Variants of a minibinder against an FAD-binding oxidoreductase

The target is an FAD-binding oxidoreductase from Gammaproteobacteria, or possibly one domain of it. The site is mostly helical, with a cluster of lysines and arginines beside a hydrophobic strip that runs out to a loop. The structures and binding effects here are all computed rather than measured, so any of them may be mistaken.

Target sequence: MANEESQLADFTTDGCSMFPDGTNEQPTLWRHCCVAHDFSYWQGGTYQQRKLADKALRLCLAEVDLPSLGSMMEIGVRLGGSPYFPTPFRWGYGWPYMRGYKALTEQELVKVAEKAPSNLKDY

Starting binder, 66 residues: SQKEENKAKLMDLVRRFFIAGSDPRQSELGDETLDELEDVANELIAQGVTLAEIVGLYGEALASMQ

Here is the predicted structure of the unmutated complex.
């Protein structure tokens, strides 16, 4: 019996996909916001969970005093992050493509917990 | 055409969401505008518009606000 079918990929992130992580003066100023968003996207889930992750990105930018940038980024990820586009940054990118908005099962939640990084700040 | 009307609507929704997200008094309306924005984007995809073109329209809408 293959024990790696529907296997969750290791968590990876490049920070903000196709977008800077900060300014020239502070080059990683909002990187943590993108890393947290990538962590949610990596594990995937329901459409409502995607909307909450995208809103959390905007709110994270607002906490570093960049609410307009946060609004811009929320639009961008809502348009570009569909699980139906086979990109490396799609909703559910930790799983094989064509998952869509399927909720995680108990077994999948265990896999997420086993592979979750102990500290997102290391990325 | 319906496709061209949807492209214009997409850009209008981008502008409206950006304005609402910058104004605390309108933040709840901004959230609902984003849902409509995604619905319009999905209609454009069904009409044969590519994701790259939609990203282009998004960028055009933001540039028009400067």
């Amino acid at each position: 019996m293959a024990n790696e079918e529907s296997q969750l990929a290791d968590f990876t992130t490049d920070g903000c996909s196709m977008f800077p992580d900060g300014t020239n003066e502070q080059p990683t100023l909002w990187r943590h916001c993108c890393v947290a968003h990538d962590f949610s996207y990596w594990q995937g889930g329901t459409y409502q969970q995607r909307k909450l992750a995208d809103k959390a990105l905007r709110l994270c930018l607002a906490e570093v005093d960049l609410p307009s940038l946060g609004s811009m980024m929320e639009i961008g990820v809502r348009l570009g992050g569909s699980p139906y586009f086979p990109t490396p940054f799609r909703w559910g990118y930790g799983w094989p493509y064509m998952r869509g908005y399927k909720a995680l099962t108990e077994q999948e939640l265990v896999k997420v917990a086993e592979k979750a990084p102990s500290n997102l700040k290391d990325y | 055409s319906q496709k061209e009307e949807n492209k214009a609507k997409l850009m209008d929704l981008v502008r409206r969401f950006f304005i609402a997200g910058s104004d605390p008094r309108q933040s709840e309306l901004g959230d609902e505008t984003l849902d409509e924005l995604e619905d319009v984007a999905n209609e454009l995809i069904a009409q044969g518009v590519t994701l790259a073109e939609i990203v282009g329209l998004y960028g055009e809408a933001l540039a028009s606000m400067q």

The binder has three helices. The first lies against the target's Ser68, Ser71, Met72, Glu74 and Ile75. The second presents acidic side chains to the target's Arg50, Lys51, Lys55 and Arg78, and the third follows the strip from Met72 past Leu79 to Phe85. This is our initial working design.

The E38Q, L62V mutant is predicted to be a weaker binder than the working design. Glu38, on binder helix 2, forms salt bridges with the target's Arg50 and Arg78 and a hydrogen bond with its Tyr47. Glutamine keeps the packing but offers only a neutral hydrogen bond to Arg50 in exchange. On helix 3, Val62 meets the target's Met72 as leucine does. The lost charge is the likelier cause, though the two replacements are not separated.

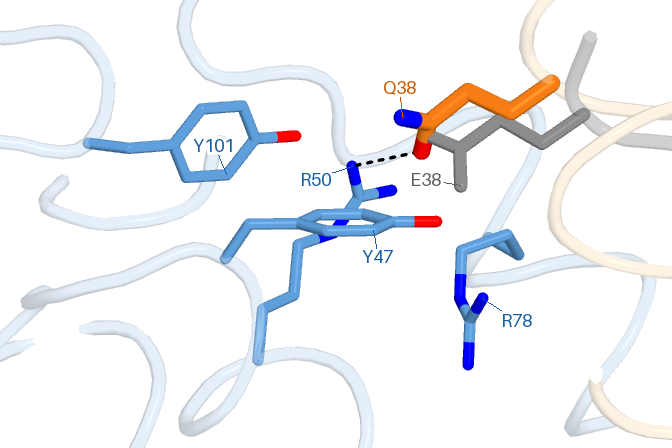
E38Q, with the old side chain in gray, the new one in orange, and the target's Tyr47, Arg50, Arg78 and Tyr101 in blue. Here and below, any dashes link polar atoms that lie close in one sampled model; some don't hold up in repeat predictions, and the text doesn't count them.

D35E is likely a setback for predicted binding. Asp35, on binder helix 2, bridges the target's Lys51 and Arg78, whereas glutamate pairs with Lys51 alone. The charge is the same, so the extra methylene probably places it less well.

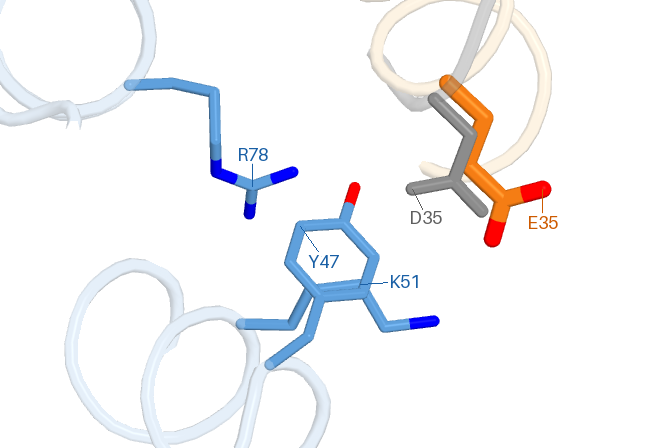
D35E beside the target's Tyr47, Lys51 and Arg78.

Computed affinity following D35H turns out lower. Histidine removes the carboxylate that pairs with the target's Lys51 and Arg78, and the mutant cannot be placed reliably. A bulky, mostly neutral ring is plausibly a poor match for two cations.

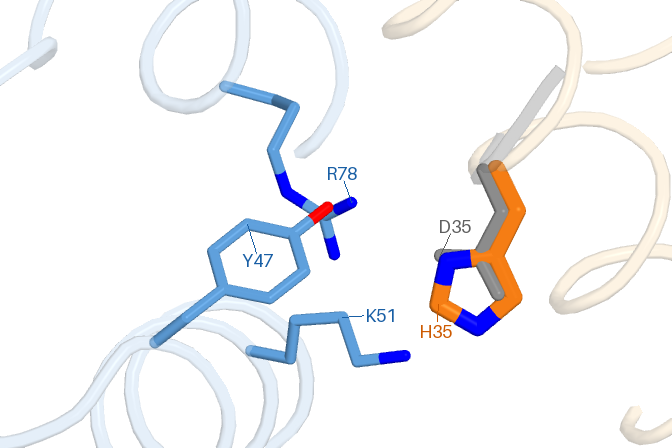
D35H laid onto the earlier design's pose, near the target's Tyr47, Lys51 and Arg78.

With L34E, the binder's modelled hold on the target loosens sharply. Leu34, on helix 2, rests against the target's Glu74, Ile75 and Arg78. The mutant has no trustworthy pose, but glutamate here would presumably give up nonpolar packing while bringing a like charge up to Glu74.

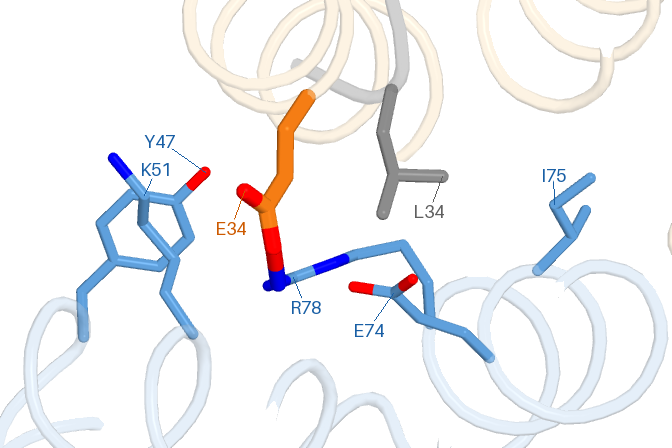
L34E among the target's Tyr47, Lys51, Glu74, Ile75 and Arg78.

When I45L and L51I are introduced into the working design, predicted binding declines. Ile45 on helix 2 and Leu51 on helix 3 both touch Phe85 in the target's loop. After the swap, the binder's Ile51 still reaches the ring but its Leu45 has no stable partner, suggesting that branching matters even at constant side-chain size.

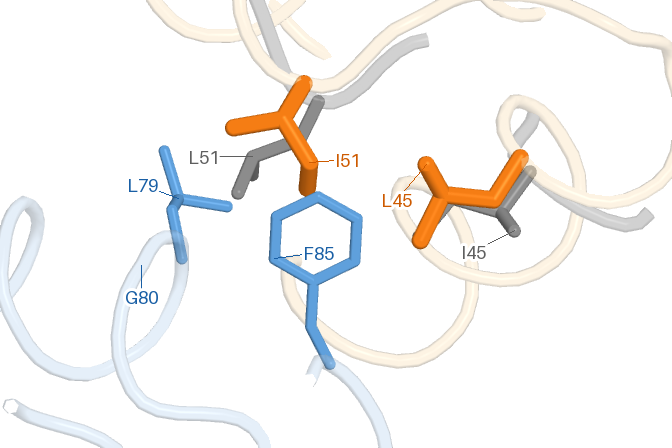
L51I and I45L with the target's Leu79, Gly80 and Phe85.

Introducing G30A greatly increases the binder's computed affinity. Neither glycine nor alanine at this helix 2 position makes lasting contact with the target. Nearby, the binder's Ser27 gains a hydrogen bond to the target's Lys55 and its Asp31 settles against that lysine, while some packing on the target's Ile75, Gly76 and Leu79 is lost. That exchange hardly explains so large a gain; more likely alanine, a much better helix former, steadies the helix bearing the acidic residues. This mutant becomes the working design.

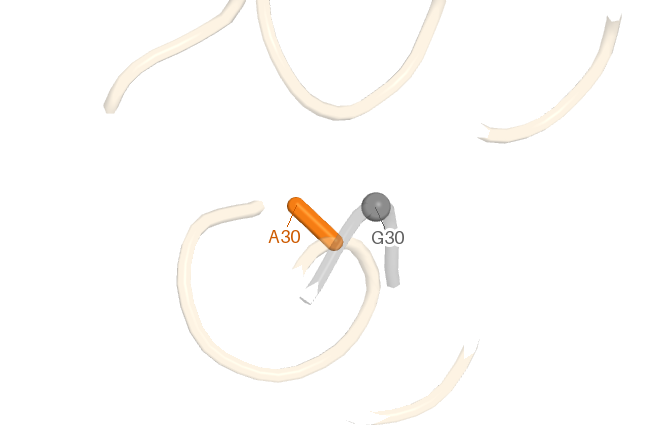
G30A, with no target residue close enough to be drawn.

The S27M, D31E mutant is expected to bind more weakly than the working design. On binder helix 2, Met27 gives up serine's hydrogen bond to the target's Lys55 and only grazes its Arg58 and Leu59. The binder's Asp31 pairs with both Lys55 and Arg58, but glutamate keeps only Lys55. Either polar loss could be responsible.

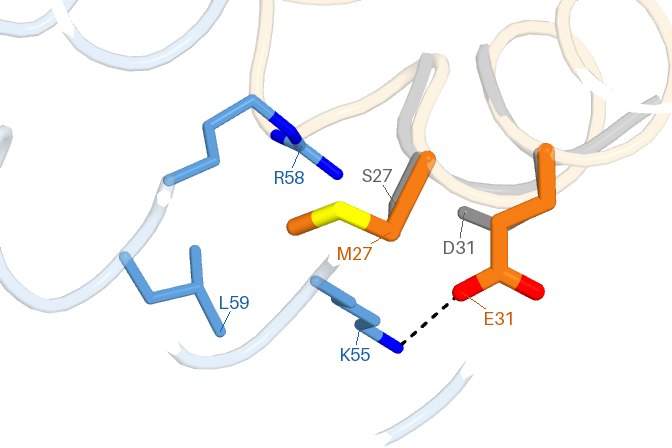
D31E and S27M near the target's Lys55, Arg58 and Leu59.

F18S with L37D is likely a severe setback for predicted binding. Phe18, on binder helix 1, lies over the target's Ser68 and Ser71, and Leu37, on helix 2, covers the target's Ile75 and Leu79. No dependable pose emerges for the mutant. Losing the ring and facing a hydrophobic patch with a charge could each be costly.

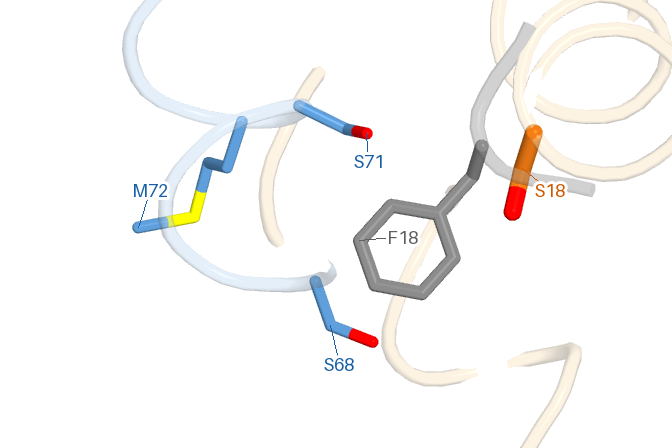
F18S beside the target's Ser68, Ser71 and Met72.

Modelled affinity following D35A and L62Y turns out far lower. The binder's Ala35 loses the salt bridges to the target's Lys51 and Arg78, while its Tyr62 keeps leucine's contact with the target's Met72. This pair alone cannot tell us whether the missing charge or the added bulk is to blame.

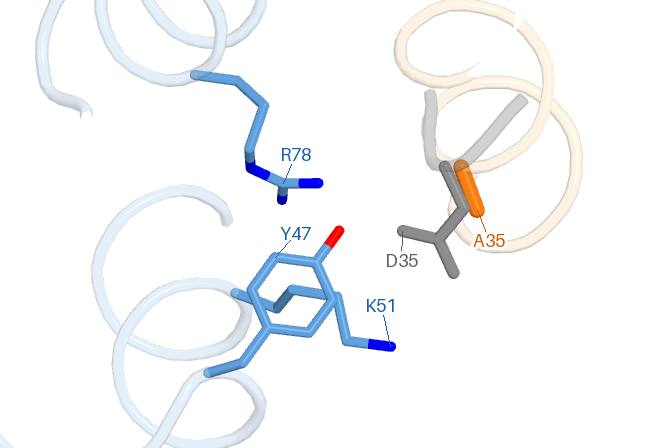
D35A near the target's Tyr47, Lys51 and Arg78.

With D31W, the predicted hold on the target loosens greatly. The binder gives up Asp31's salt bridges to the target's Lys55 and Arg58, and its placement becomes uncertain. As with the earlier glutamate, this is consistent with a spot that suits a short acid.

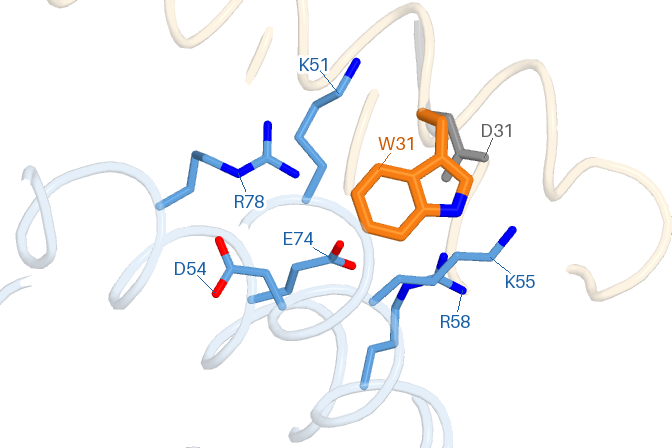
D31W laid onto the earlier design's pose, among the target's Lys51, Asp54, Lys55, Arg58, Glu74 and Arg78.

When G21D and L34F enter the working design, computed binding declines steeply. On helix 1, Asp21 replaces glycine's backbone hydrogen bond to the target's Arg58 with a salt bridge, and on helix 2, Phe34 keeps leucine's target partners Glu74, Ile75 and Arg78. However, the binder shifts: its Phe17 leaves the target's Ser71 and Ile75, and its Phe18 leaves the target's Ser68. The larger ring may lever helix 1 away, although the new aspartate could contribute.

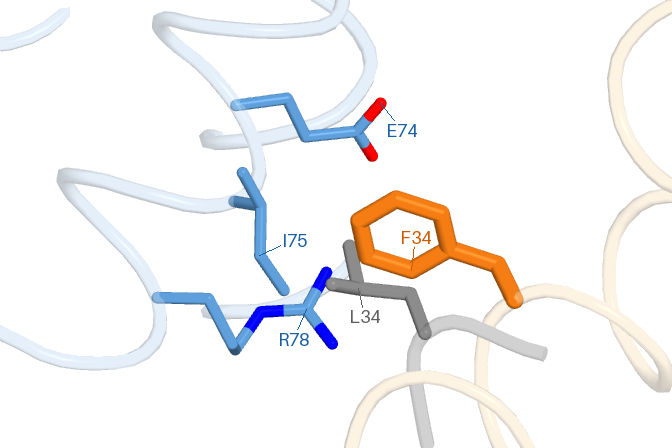
L34F against the target's Glu74, Ile75 and Arg78.

Introducing V55M and Y58Q increases the binder's predicted affinity. Both sit on helix 3. The binder's Tyr58 touches the target's Met72 and Ile75 and hydrogen bonds to the Met72 backbone; glutamine keeps only the Ile75 contact. The binder's Met55 brushes the target's Gly76, where valine has no regular partner. Elsewhere, the binder's Val14 regains Ile75 and its Glu38 and Ala41 reach the target's Leu79, though Glu38 loses its bridge to the target's Arg50. The helices may seat better on the hydrophobic strip, but neither replacement can take the credit alone. Both are carried forward.

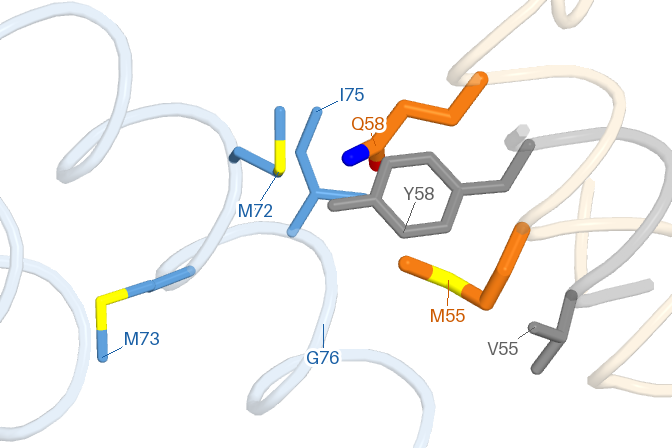
Y58Q and V55M with the target's Met72, Met73, Ile75 and Gly76.

The D35A mutant, now made singly, is predicted to bind about as well as the working design. The bridges to the target's Lys51 and Arg78 vanish again, and the binder adopts a different pose, which may compensate. So the acid appears dispensable here, and glutamate and histidine may suffer mainly from their size. Some suspicion also falls on L62Y in the earlier pair, though the background has changed. The working design keeps Asp35.

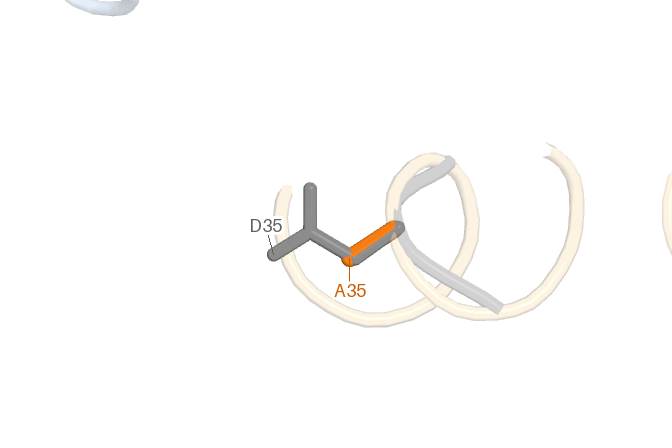
D35A with the old binder laid onto the new pose and no target residue close enough to be drawn.

L34H is likely a major setback for modelled binding. The binder sits differently, with His34 hydrogen bonding to the target's Tyr47 and Arg78 backbone. It still leans on Arg78 but lacks leucine's contacts with the target's Glu74 and Ile75. New polar bonds apparently cannot make up for a well-fitted aliphatic side chain.

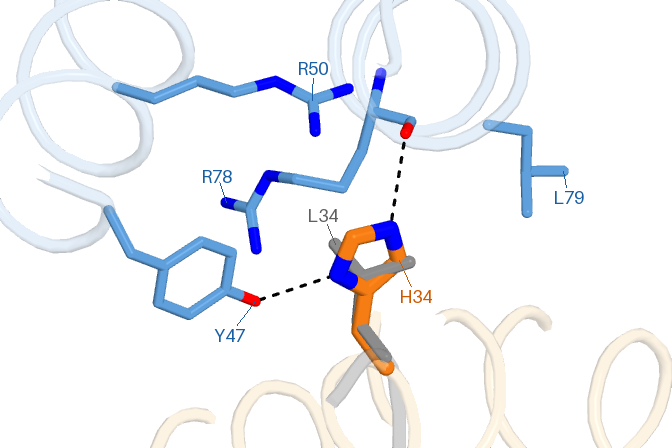
L34H with the old binder laid onto the new pose, near the target's Tyr47, Arg50, Arg78 and Leu79.

Predicted affinity following F17A turns out higher. Phe17, on binder helix 1, lies against the target's Ser71 and Ile75; alanine keeps Ile75 and makes a backbone hydrogen bond to Ser71. The binder's Phe18 adds another to Ser71, and its Ser22 bonds to the target's Ser68. In return, the binder's Gly21, Ser27 and Leu37 lose contacts with the target's Arg58, Lys55 and Ile75, respectively. Removing the ring probably lets helix 1 approach the serines more closely. The replacement is kept.

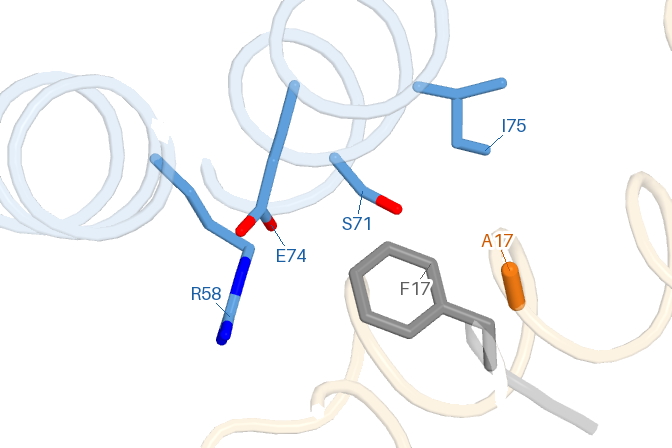
F17A near the target's Arg58, Ser71, Glu74 and Ile75.

With A41V, the computed hold on the target is essentially unchanged. Either side chain at this helix 2 position only skims the target's Leu79. Polar contacts reshuffle with no evident net benefit: the binder's Asp35, for instance, trades its bridge to the target's Arg78 for a hydrogen bond to the target's Tyr47. The working design keeps Ala41.

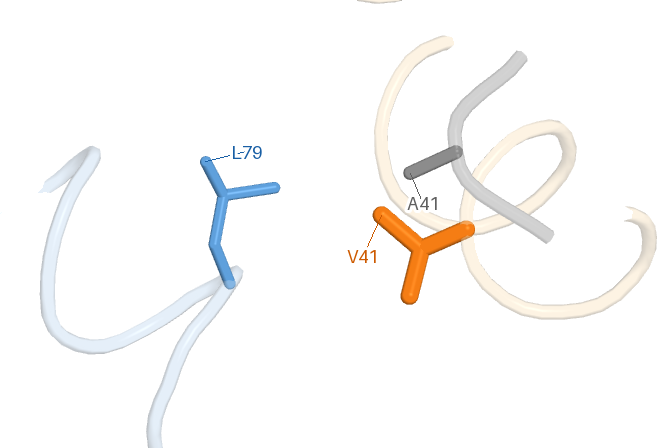
A41V beside the target's Leu79.

The best design overall carries F17A, G30A, V55M and Y58Q. It is predicted to bind far better than the start, with a confidently modelled interface.

Final sequence: SQKEENKAKLMDLVRRAFIAGSDPRQSELADETLDELEDVANELIAQGVTLAEIMGLQGEALASMQ

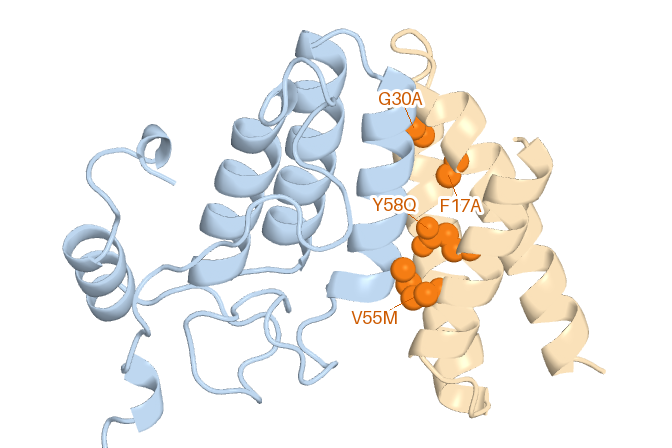
The final complex, with the target in pale blue, the binder in pale orange, and side chains that differ from the start as orange spheres.

Against this target, the predictions favor a binder whose second helix has alanine rather than glycine at 30 and leucine at 34, over the target's Ile75 and Arg78. Every mutant with a charged, polar or aromatic residue at 34 fares much worse. Around that leucine, the binder's Asp31 and Glu38 suit the basic cluster. Position 35 takes aspartate, or alanine in another pose, but disfavors glutamate and histidine.

Along the target's hydrophobic strip, the predictions favor nonpolar cover from the binder's Val14, Phe18, Leu37, Ile54 and Leu62, with its Ile45 and Leu51 on the target's Phe85. They also prefer a small residue at binder position 17, and Met55 together with Gln58. The changes to avoid, bearing in mind that several come only in pairs, are lengthening the aspartates, neutralizing Glu38, adding bulk at 31, 34 or 62, and setting a charge against the strip.